The target is an SCP2 domain-containing protein from Geotrichum candidum, and the sequence here may be just one domain of it.

Target sequence: MPLATEGLPSTASFDNVHLVLQSAENRAQVIKDTAAIATFVITNKDKSITASYTVDFKNEGTVKLGEYEGKEEDVDITLYLSDESFNDLATDKTSAKWLIFTGKLKTKGSILKGRTVEAALKWARGKHEELIKNGGGVDAGAAATAVPATV

The binder is a helical minibinder of 90 residues, starting from this sequence: MSERERRARRAFRRAVRRISRELPRRVLRRLGLPPPPELEERVERLIERFLIEIFEDDEEEFVRHVEGRRAGSGLQNFFLNIVEYVRERL

This is the structural model for those sequences.
Amino acid sequence: MPLATEGLPSTASFDNVHLVLQSAENRAQVIKDTAAIATFVITNKDKSITASYTVDFKNEGTVKLGEYEGKEEDVDITLYLSDESFNDLATDKTSAKWLIFTGKLKTKGSILKGRTVEAALKWARGKHEELIKNGGGVDAGAAATAVPATV
Amino acid sequence: MSERERRARRAFRRAVRRISRELPRRVLRRLGLPPPPELEERVERLIERFLIEIFEDDEEEFVRHVEGRRAGSGLQNFFLNIVEYVRERL
Repeated sequence: MPLATEGLPSTASFDNVHLVLQSAENRAQVIKDTAAIATFVITNKDKSITASYTVDFKNEGTVKLGEYEGKEEDVDITLYLSDESFNDLATDKTSAKWLIFTGKLKTKGSILKGRTVEAALKWARGKHEELIKNGGGVDAGAAATAVPATV
Repeated sequence: MSERERRARRAFRRAVRRISRELPRRVLRRLGLPPPPELEERVERLIERFLIEIFEDDEEEFVRHVEGRRAGSGLQNFFLNIVEYVRERL
């Protein structure tokens, strides 16, 4: 089931993160390097649509639509930003520090943990690009020639 | 450290000090707190820490943002995040 929310195009990035995290190796890596739970609250321009997404990069290595299902106090940081700002962040057109500086990103919680979550999202984007470059693994495998059997 | 890097570090520290001295009364007013000098000084140091923790790995670009633009719009938009940082640690 896709995570993207209609009316919030930037949220398609969470589907890309989700795809990367289908690998147990990738889940273990992001937990090790991030050790944080974060909720993103994303709104469109006229604030008629709001969606929340929670990344659990501390215990599970997952991304889910909605608020954190465990204890609210265990969420290390909540990030409030527009769809446009999240798109800029997710496509590396800006960084969280500059969104904070311009007031386009509001935070509640640990800013230091937020930096590790940002690094994880950049890492996930790189992993997703690798998946695309390899043609999902199928096209790259198809380019390899089978060793012919002698008749 | 190169001369370019040394110059960038000095400019960064000047900008950080300027901003962290400029905002404490406004931060305290937003928090609903009185501004005695000792509380203003504590808030100043918290703002300084905030700016350094976030921007020290990007000193030249930070300076460009604050010296190359009017501070009113950029610093105003940033203000509420500074208030939240101080609220958590005051």

The site on the target is mostly helical. It includes the aromatic W98 and F101, the aliphatic I100, I111 and L112, and the positively charged K97 and R115, with G103 and G109 in loops and K106 and T107 in a strand. All structures and binding changes described here come from computation, not from experiment.

Every replacement is in the binder. Each mutant is built from, and compared with, the best design so far, called the reference. At first this is the starting design.

## Mutant 1

What does D57->L/R69->N/L75->M/F78->L do? The binder's loop residue D57 forms salt bridges with the target's K97 and R115. In helix 4, L75 rests against the target's F101, and F78 against both I100 and F101. R69, in a loop, only grazes F101.

Prediction: Computed binding goes down, and the model cannot place the mutant reliably on the target. Losing the charge pairing at position 57 is a plausible cause, but the replacements come together and none can be singled out.

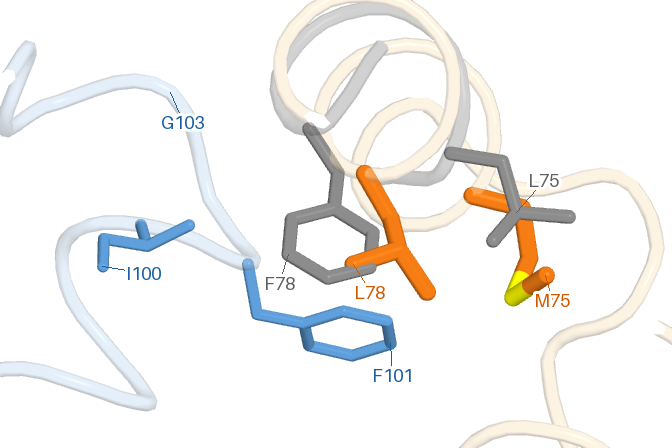
F78->L and L75->M are shown near the target's I100, F101 and G103, with old side chains in gray, new ones in orange and target residues in blue. Dashes in these pictures mark polar contacts in a single prediction; the description keeps to bonds found in a majority of the models.

## Mutant 2

How does E61->I/H65->N/N77->Q/E88->K fare? In the binder's helix 3, E61 lies against the target's W98, and H65 against W98 and F101. In helix 4, N77 touches the target's G103, and E88 hydrogen-bonds to the backbone of G109.

Prediction: The mutant ranks worse, with no dependable bound structure. The smaller asparagine at 65 may cover the target's aromatic rings less well, though any of the other replacements could be responsible.

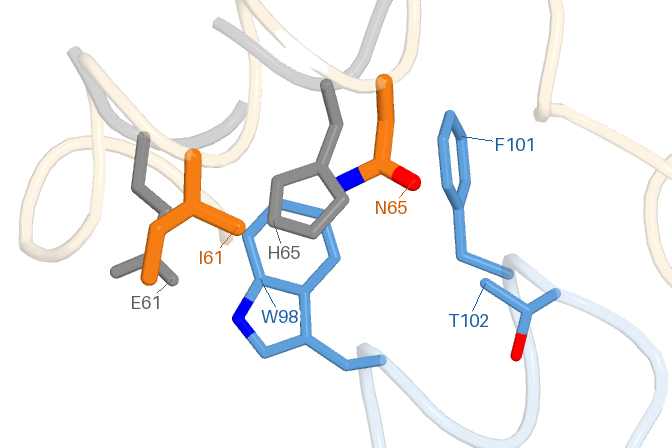
H65->N and E61->I are shown with the target's W98, F101 and T102.

## Mutant 3

What happens with Y85->F? The tyrosine, in the binder's helix 4, sits against the target's I111. The replacement keeps its ring and removes its hydroxyl.

Prediction: Computed binding stays about level, and the reference keeps Y85. The phenylalanine meets the target's L112 instead of I111. Elsewhere, the binder's D58 gains contact with W98, while its F62 and L75 leave F101 and its F78 leaves I100. The hydroxyl appears dispensable, probably because either ring suits these aliphatic neighbors.

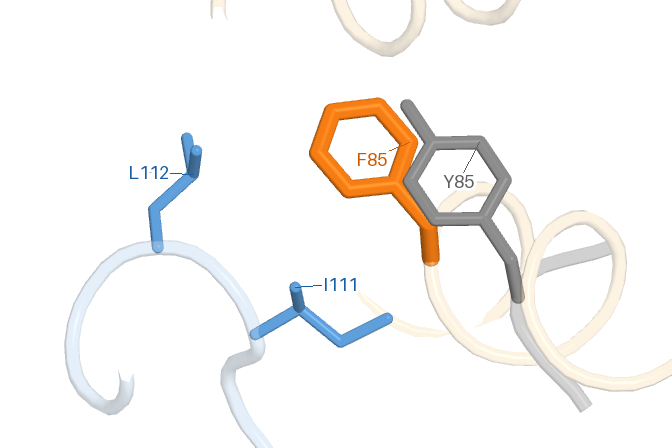
Y85->F is shown beside the target's I111 and L112.

## Mutant 4

What is the effect of D57->W? This swaps the binder aspartate that pairs with the target's K97 and R115 for a large, neutral aromatic residue.

Prediction: The replacement is expected to hurt, and the binder's position becomes uncertain. Tryptophan cannot form salt bridges, and its bulk may fit this loop poorly. Mutant 1 also loses the aspartate and also ranks worse, consistent with a preference for negative charge here.

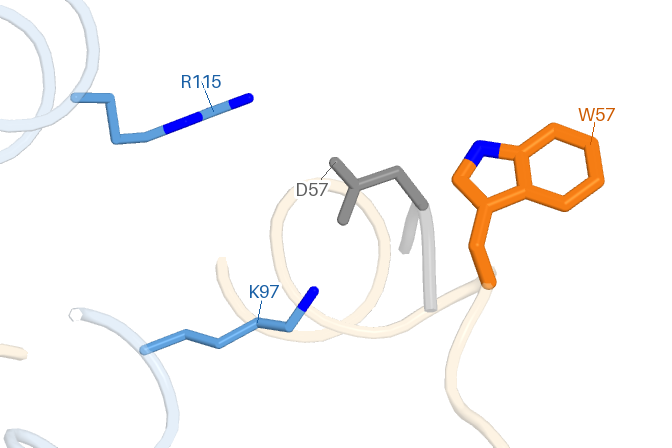
D57->W is shown with the target's K97 and R115.

## Mutant 5

How does H65->L compare with the reference? The histidine projects from the binder's helix 3 and contacts the target's W98 and F101.

Prediction: It ranks worse, and no trustworthy complex emerges. Hydrophobicity alone is evidently not enough beside these rings. The forked end of leucine may lie against them less well than the flat histidine does.

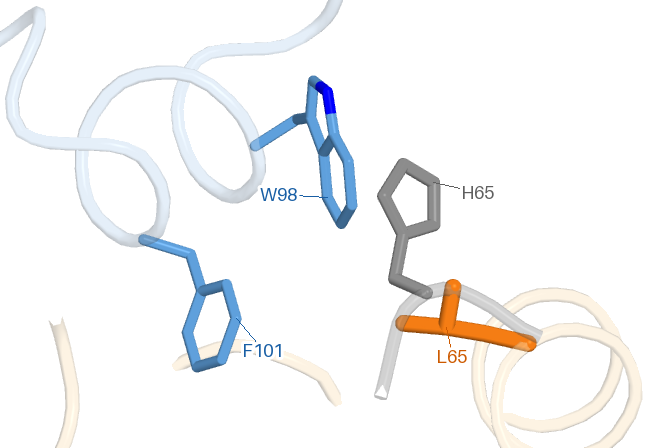
H65->L is shown next to the target's W98 and F101.

## Mutant 6

What follows from F62->I? This phenylalanine, also in the binder's helix 3, lies against the target's F101.

Prediction: Computed binding drops, and the model does not settle on a bound arrangement. Isoleucine is smaller, branches near the backbone and has no ring, so it may fail to reach the target's aromatic patch or to support the binder's own packing.

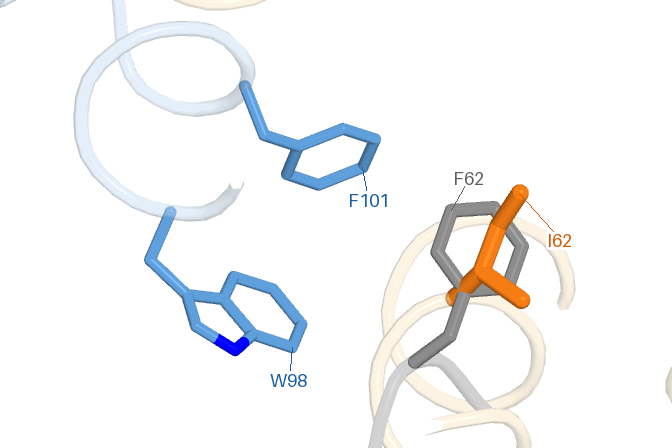
F62->I is shown with the target's W98 and F101.

## Mutant 7

What does S20->A/H65->R/F78->L/E88->Q do? The binder's S20, in helix 1, has no lasting contact with the target. H65 touches the target's W98 and F101, F78 touches I100 and F101, and E88 hydrogen-bonds to the backbone of G109.

Prediction: Computed binding goes up sharply, and this mutant becomes the reference, with all four replacements carried forward. R65 still contacts W98 and F101, L78 keeps only F101, and Q88 touches G109 without the hydrogen bond. A20 stays clear of the target. The binder's D58 now leans on W98, while its L75 loses F101.

Arginine may suit the site because its long chain and flat, charged tip can lie along aromatic rings. Alanine may also steady helix 1. No replacement is isolated, however, so the gain belongs to the set, and F78->L also occurs in the lower-ranking mutant 1.

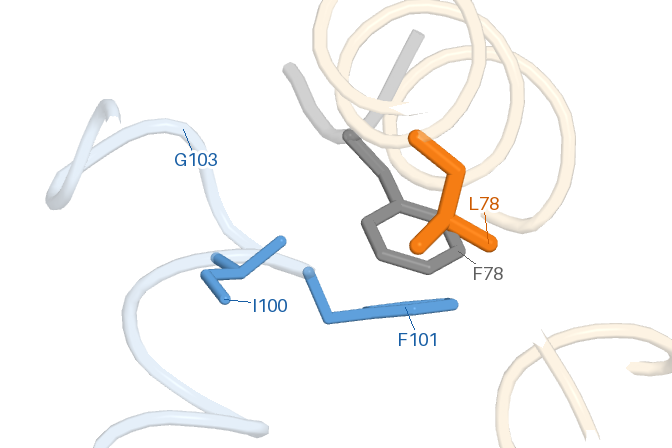
F78->L is shown with the target's I100, F101 and G103.

## Mutant 8

What comes of E53->R/D58->E/R65->S/L78->I? The binder's E53, in helix 2, makes a backbone hydrogen bond with the target's R115. Its loop residue D58 forms a salt bridge with K97, and both touches and hydrogen-bonds to W98. R65 spans W98 and F101, and L78 meets F101.

Prediction: This mutant ranks far worse and has no reliable placement. Serine is probably too short to cover the rings, and the longer glutamate at 58 could upset the fit with K97 and W98. Their effects cannot be separated from those of the other replacements.

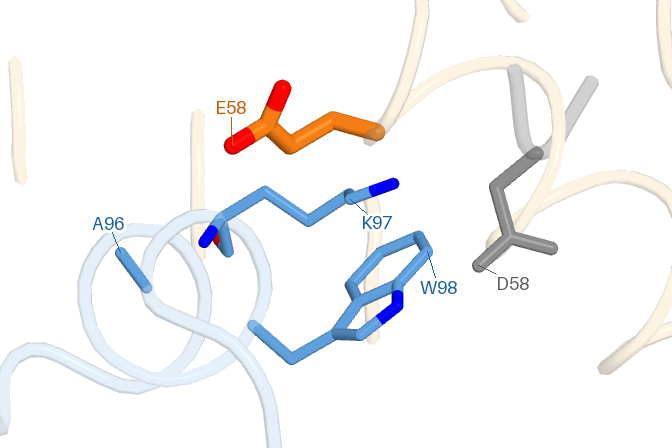
D58->E is shown near the target's A96, K97 and W98, with the mutant laid onto the reference's pose.

## Mutant 9

What about F55->L? From the binder's helix 2, F55 nestles against the target's K97, W98 and F101. Leucine is also hydrophobic, but smaller.

Prediction: The swap is expected to hurt badly, leaving the bound structure in doubt. A broad ring can probably meet the lysine's carbon chain and the neighboring aromatic surface together in a way leucine cannot.

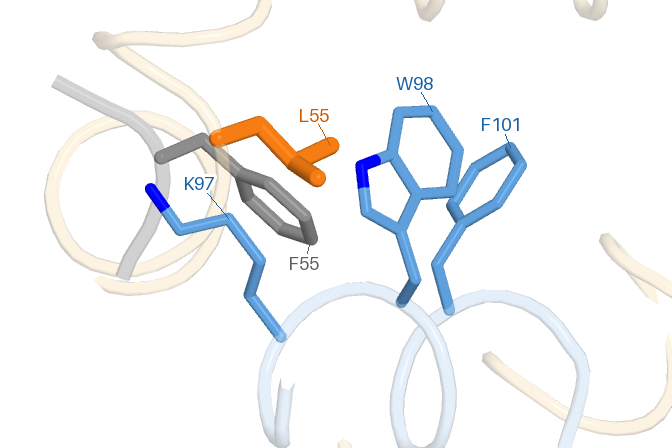
F55->L is shown among the target's K97, W98 and F101.

## Mutant 10

Where does E53->Q/E61->L/R65->M/G74->A rank? The binder's E53 has its backbone hydrogen bond with the target's R115, E61 touches W98, and R65 touches W98 and F101. G74, in helix 4, just brushes F101.

Prediction: It ranks worse, although a bound structure is still modelled. Q53 keeps the hydrogen bond and reaches the target's L112, L61 and M65 preserve the aromatic contacts, and A74 settles against F101. However, the binder's F55 loses W98, and its D58 loses both the salt bridge to K97 and the hydrogen bond to W98. The added nonpolar contact may not make up for these losses, which cannot be traced to one replacement.

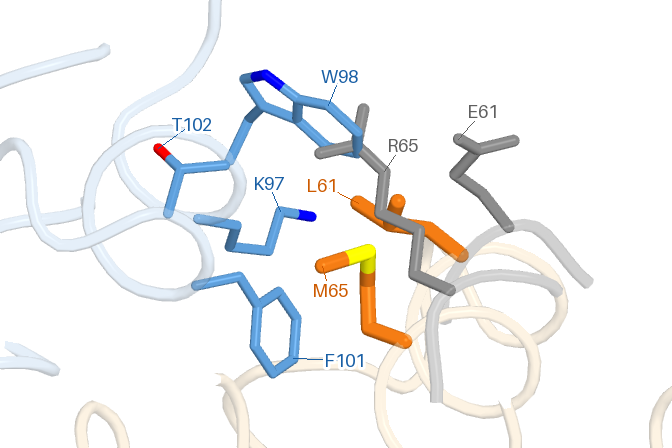
R65->M and E61->L are shown with the target's K97, W98, F101 and T102.

## Mutant 11

How does the design respond to F55->G? This removes the whole binder side chain that lies against the target's K97, W98 and F101.

Prediction: Computed binding falls steeply, and the model finds no convincing complex. Glycine probably leaves a gap and may loosen helix 2. Since leucine also fares much worse here, the position seems to need a large ring.

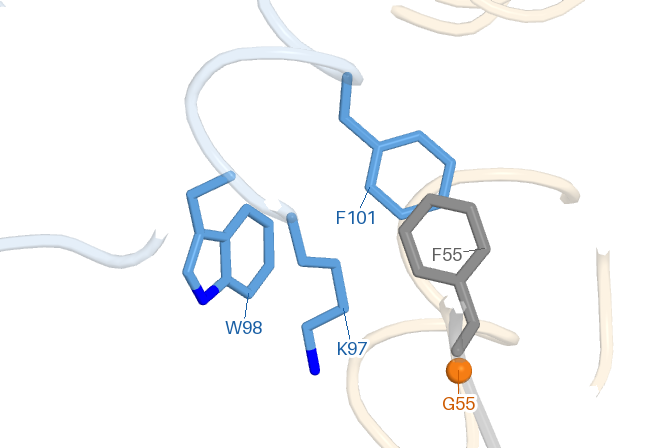
F55->G is shown with the target's K97, W98 and F101.

## Mutant 12

What does R65->V do by itself? The binder's arginine lies across the target's W98 and F101, and valine is short, branched and uncharged.

Prediction: The mutant ranks far worse, without a credible docked position. Valine probably cannot reach across the rings, and it is less favorable in a helix. So far, histidine, arginine and methionine at 65 retain a bound structure, whereas mutants with asparagine, leucine, serine or valine do not. This suggests a need for a flat or long, unbranched side chain.

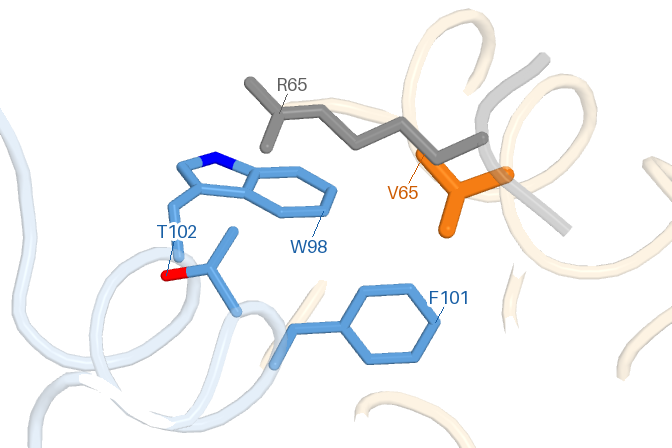
R65->V is shown beside the target's W98, F101 and T102.

## Mutant 13

What is the result of R70->G? This arginine sits in the binder loop between helices 3 and 4 and makes no persistent contact with the target.

Prediction: The replacement is expected to help, and it joins the reference. G70 does not touch the target either, so contacts do not explain the gain. Glycine may let the loop turn more easily, or removing a positive charge may suit a positively charged site.

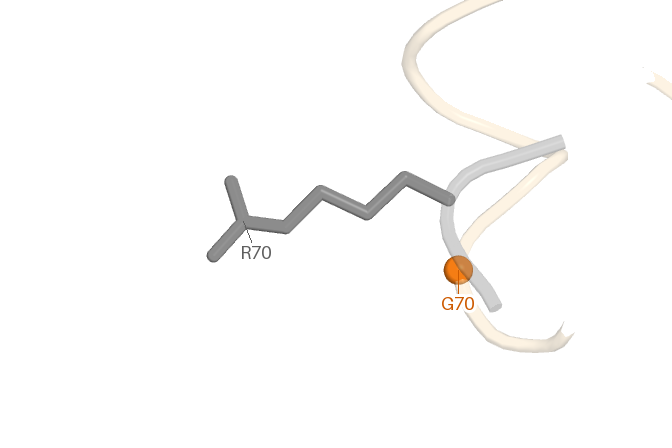
R70->G is shown with no target residue close enough to be drawn.

## Mutant 14

How does E53->R fare alone? The binder's E53 makes a backbone hydrogen bond with the target's R115, and the replacement reverses its charge.

Prediction: Computed binding goes up by a large margin, making this the new reference. R53 keeps the hydrogen bond and adds contact with the target's L112. The rest of the interface shifts too. The binder's F62 moves from F101 to W98, its F55 leaves F101, and its I54 leaves I111. Its N77 now touches F101 and hydrogen-bonds to that residue's backbone.

A backbone bond need not depend on side-chain charge, and arginine's long carbon chain suits a leucine neighbor. Q53 also reaches L112 in the lower-ranking mutant 10, so the wider rearrangement may matter as well. The same E53->R is part of mutant 8, which shows how a useful replacement can be hidden in a group.

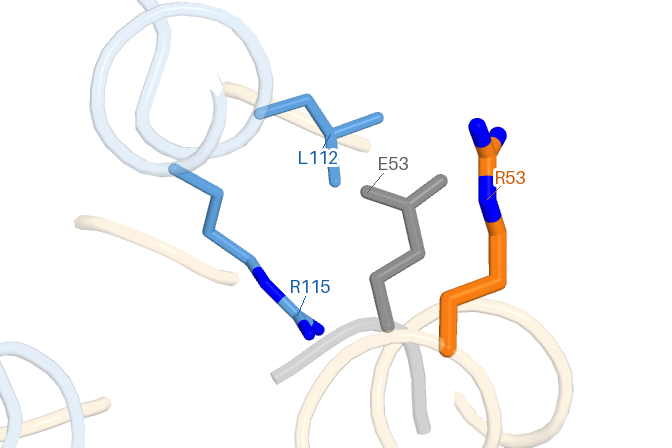
E53->R is shown with the target's L112 and R115.

## Mutant 15

What happens with I54->E/R65->V/S73->I/G74->F? The binder's I54, in helix 2, lies against the target's K97 and R115 and has a backbone hydrogen bond with R115. R65 covers W98 and F101, while S73 and G74, in helix 4, only skim F101.

Prediction: The combination is expected to hurt greatly, and its placement is unresolved. R65->V, already costly in mutant 12, could be enough to explain this. A charge at 54 or extra bulk at 73 and 74 may contribute, but neither is tested alone.

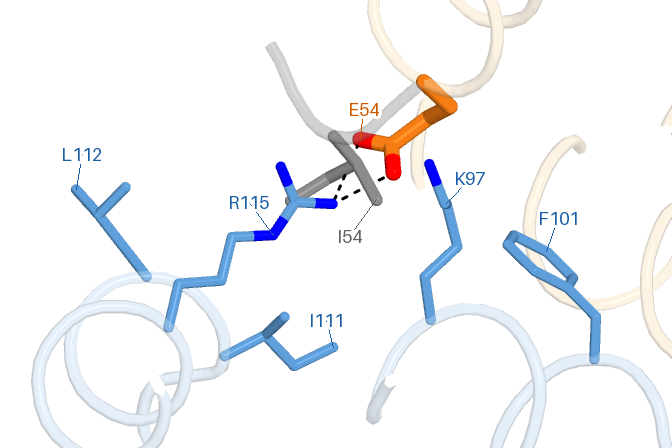
I54->E is shown with the target's K97, F101, I111, L112 and R115.

## Mutant 16

What does R87->K change? The arginine, in the binder's helix 4, has no regular contact with the target, and lysine keeps its positive charge.

Prediction: The mutant ranks far worse. K87 also stays off the target, and the only contact change is that the binder's L78 now meets F101. The contacts do not account for so large a drop.

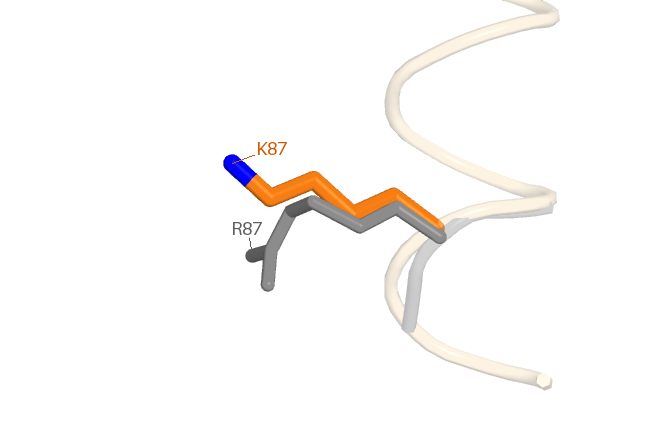
R87->K is shown with the old binder laid onto the new pose and no target residue close enough to be drawn.

## The resulting design

The best design is mutant 14, which carries S20->A/E53->R/H65->R/R70->G/F78->L/E88->Q. It ranks far better than the start, and its interface is modelled with confidence.

Final sequence: MSERERRARRAFRRAVRRIARELPRRVLRRLGLPPPPELEERVERLIERFLIRIFEDDEEEFVRRVEGRGAGSGLQNLFLNIVEYVRQRL

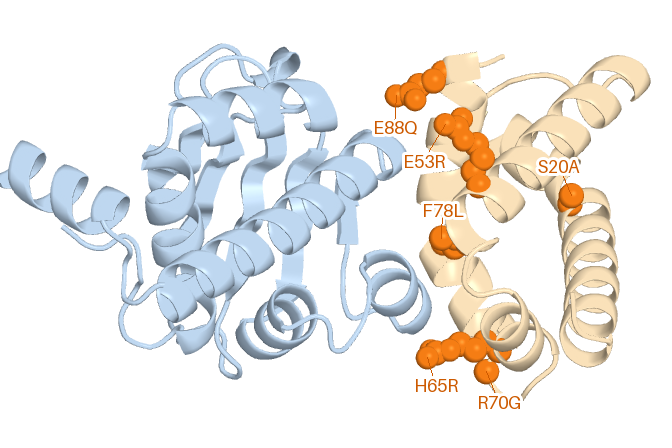
The whole final complex is shown with the target in pale blue, the binder in pale orange and side chains that differ from the start as orange spheres.

## What this target wants

The predictions favor a binder that covers the target's W98 and F101 with broad or long side chains. The binder positions best supported here are 55 and 62, each with phenylalanine, and 65, with arginine. The binder's E61, V66 and N77 complete this patch, with N77 bonding to the backbone of F101.

Beside the target's K97, the predictions favor keeping the binder's acidic loop, where D57 makes the salt bridge and D58 hydrogen-bonds to W98. Near the target's R115 and L112, they favor arginine at binder position 53, next to the nonpolar I54. The binder's F50 and N81 meet the target's I111, N81 also hydrogen-bonds to T107, and either tyrosine or phenylalanine at 85 can lie against L112.

The changes predicted to weaken binding, and so to avoid, are shrinking the rings at 55 or 62, putting leucine or valine at 65, and trading D57 for a bulky neutral residue. Positions off the interface count too: the predictions favor glycine at 70 and arginine over lysine at 87, for reasons the contacts do not reveal.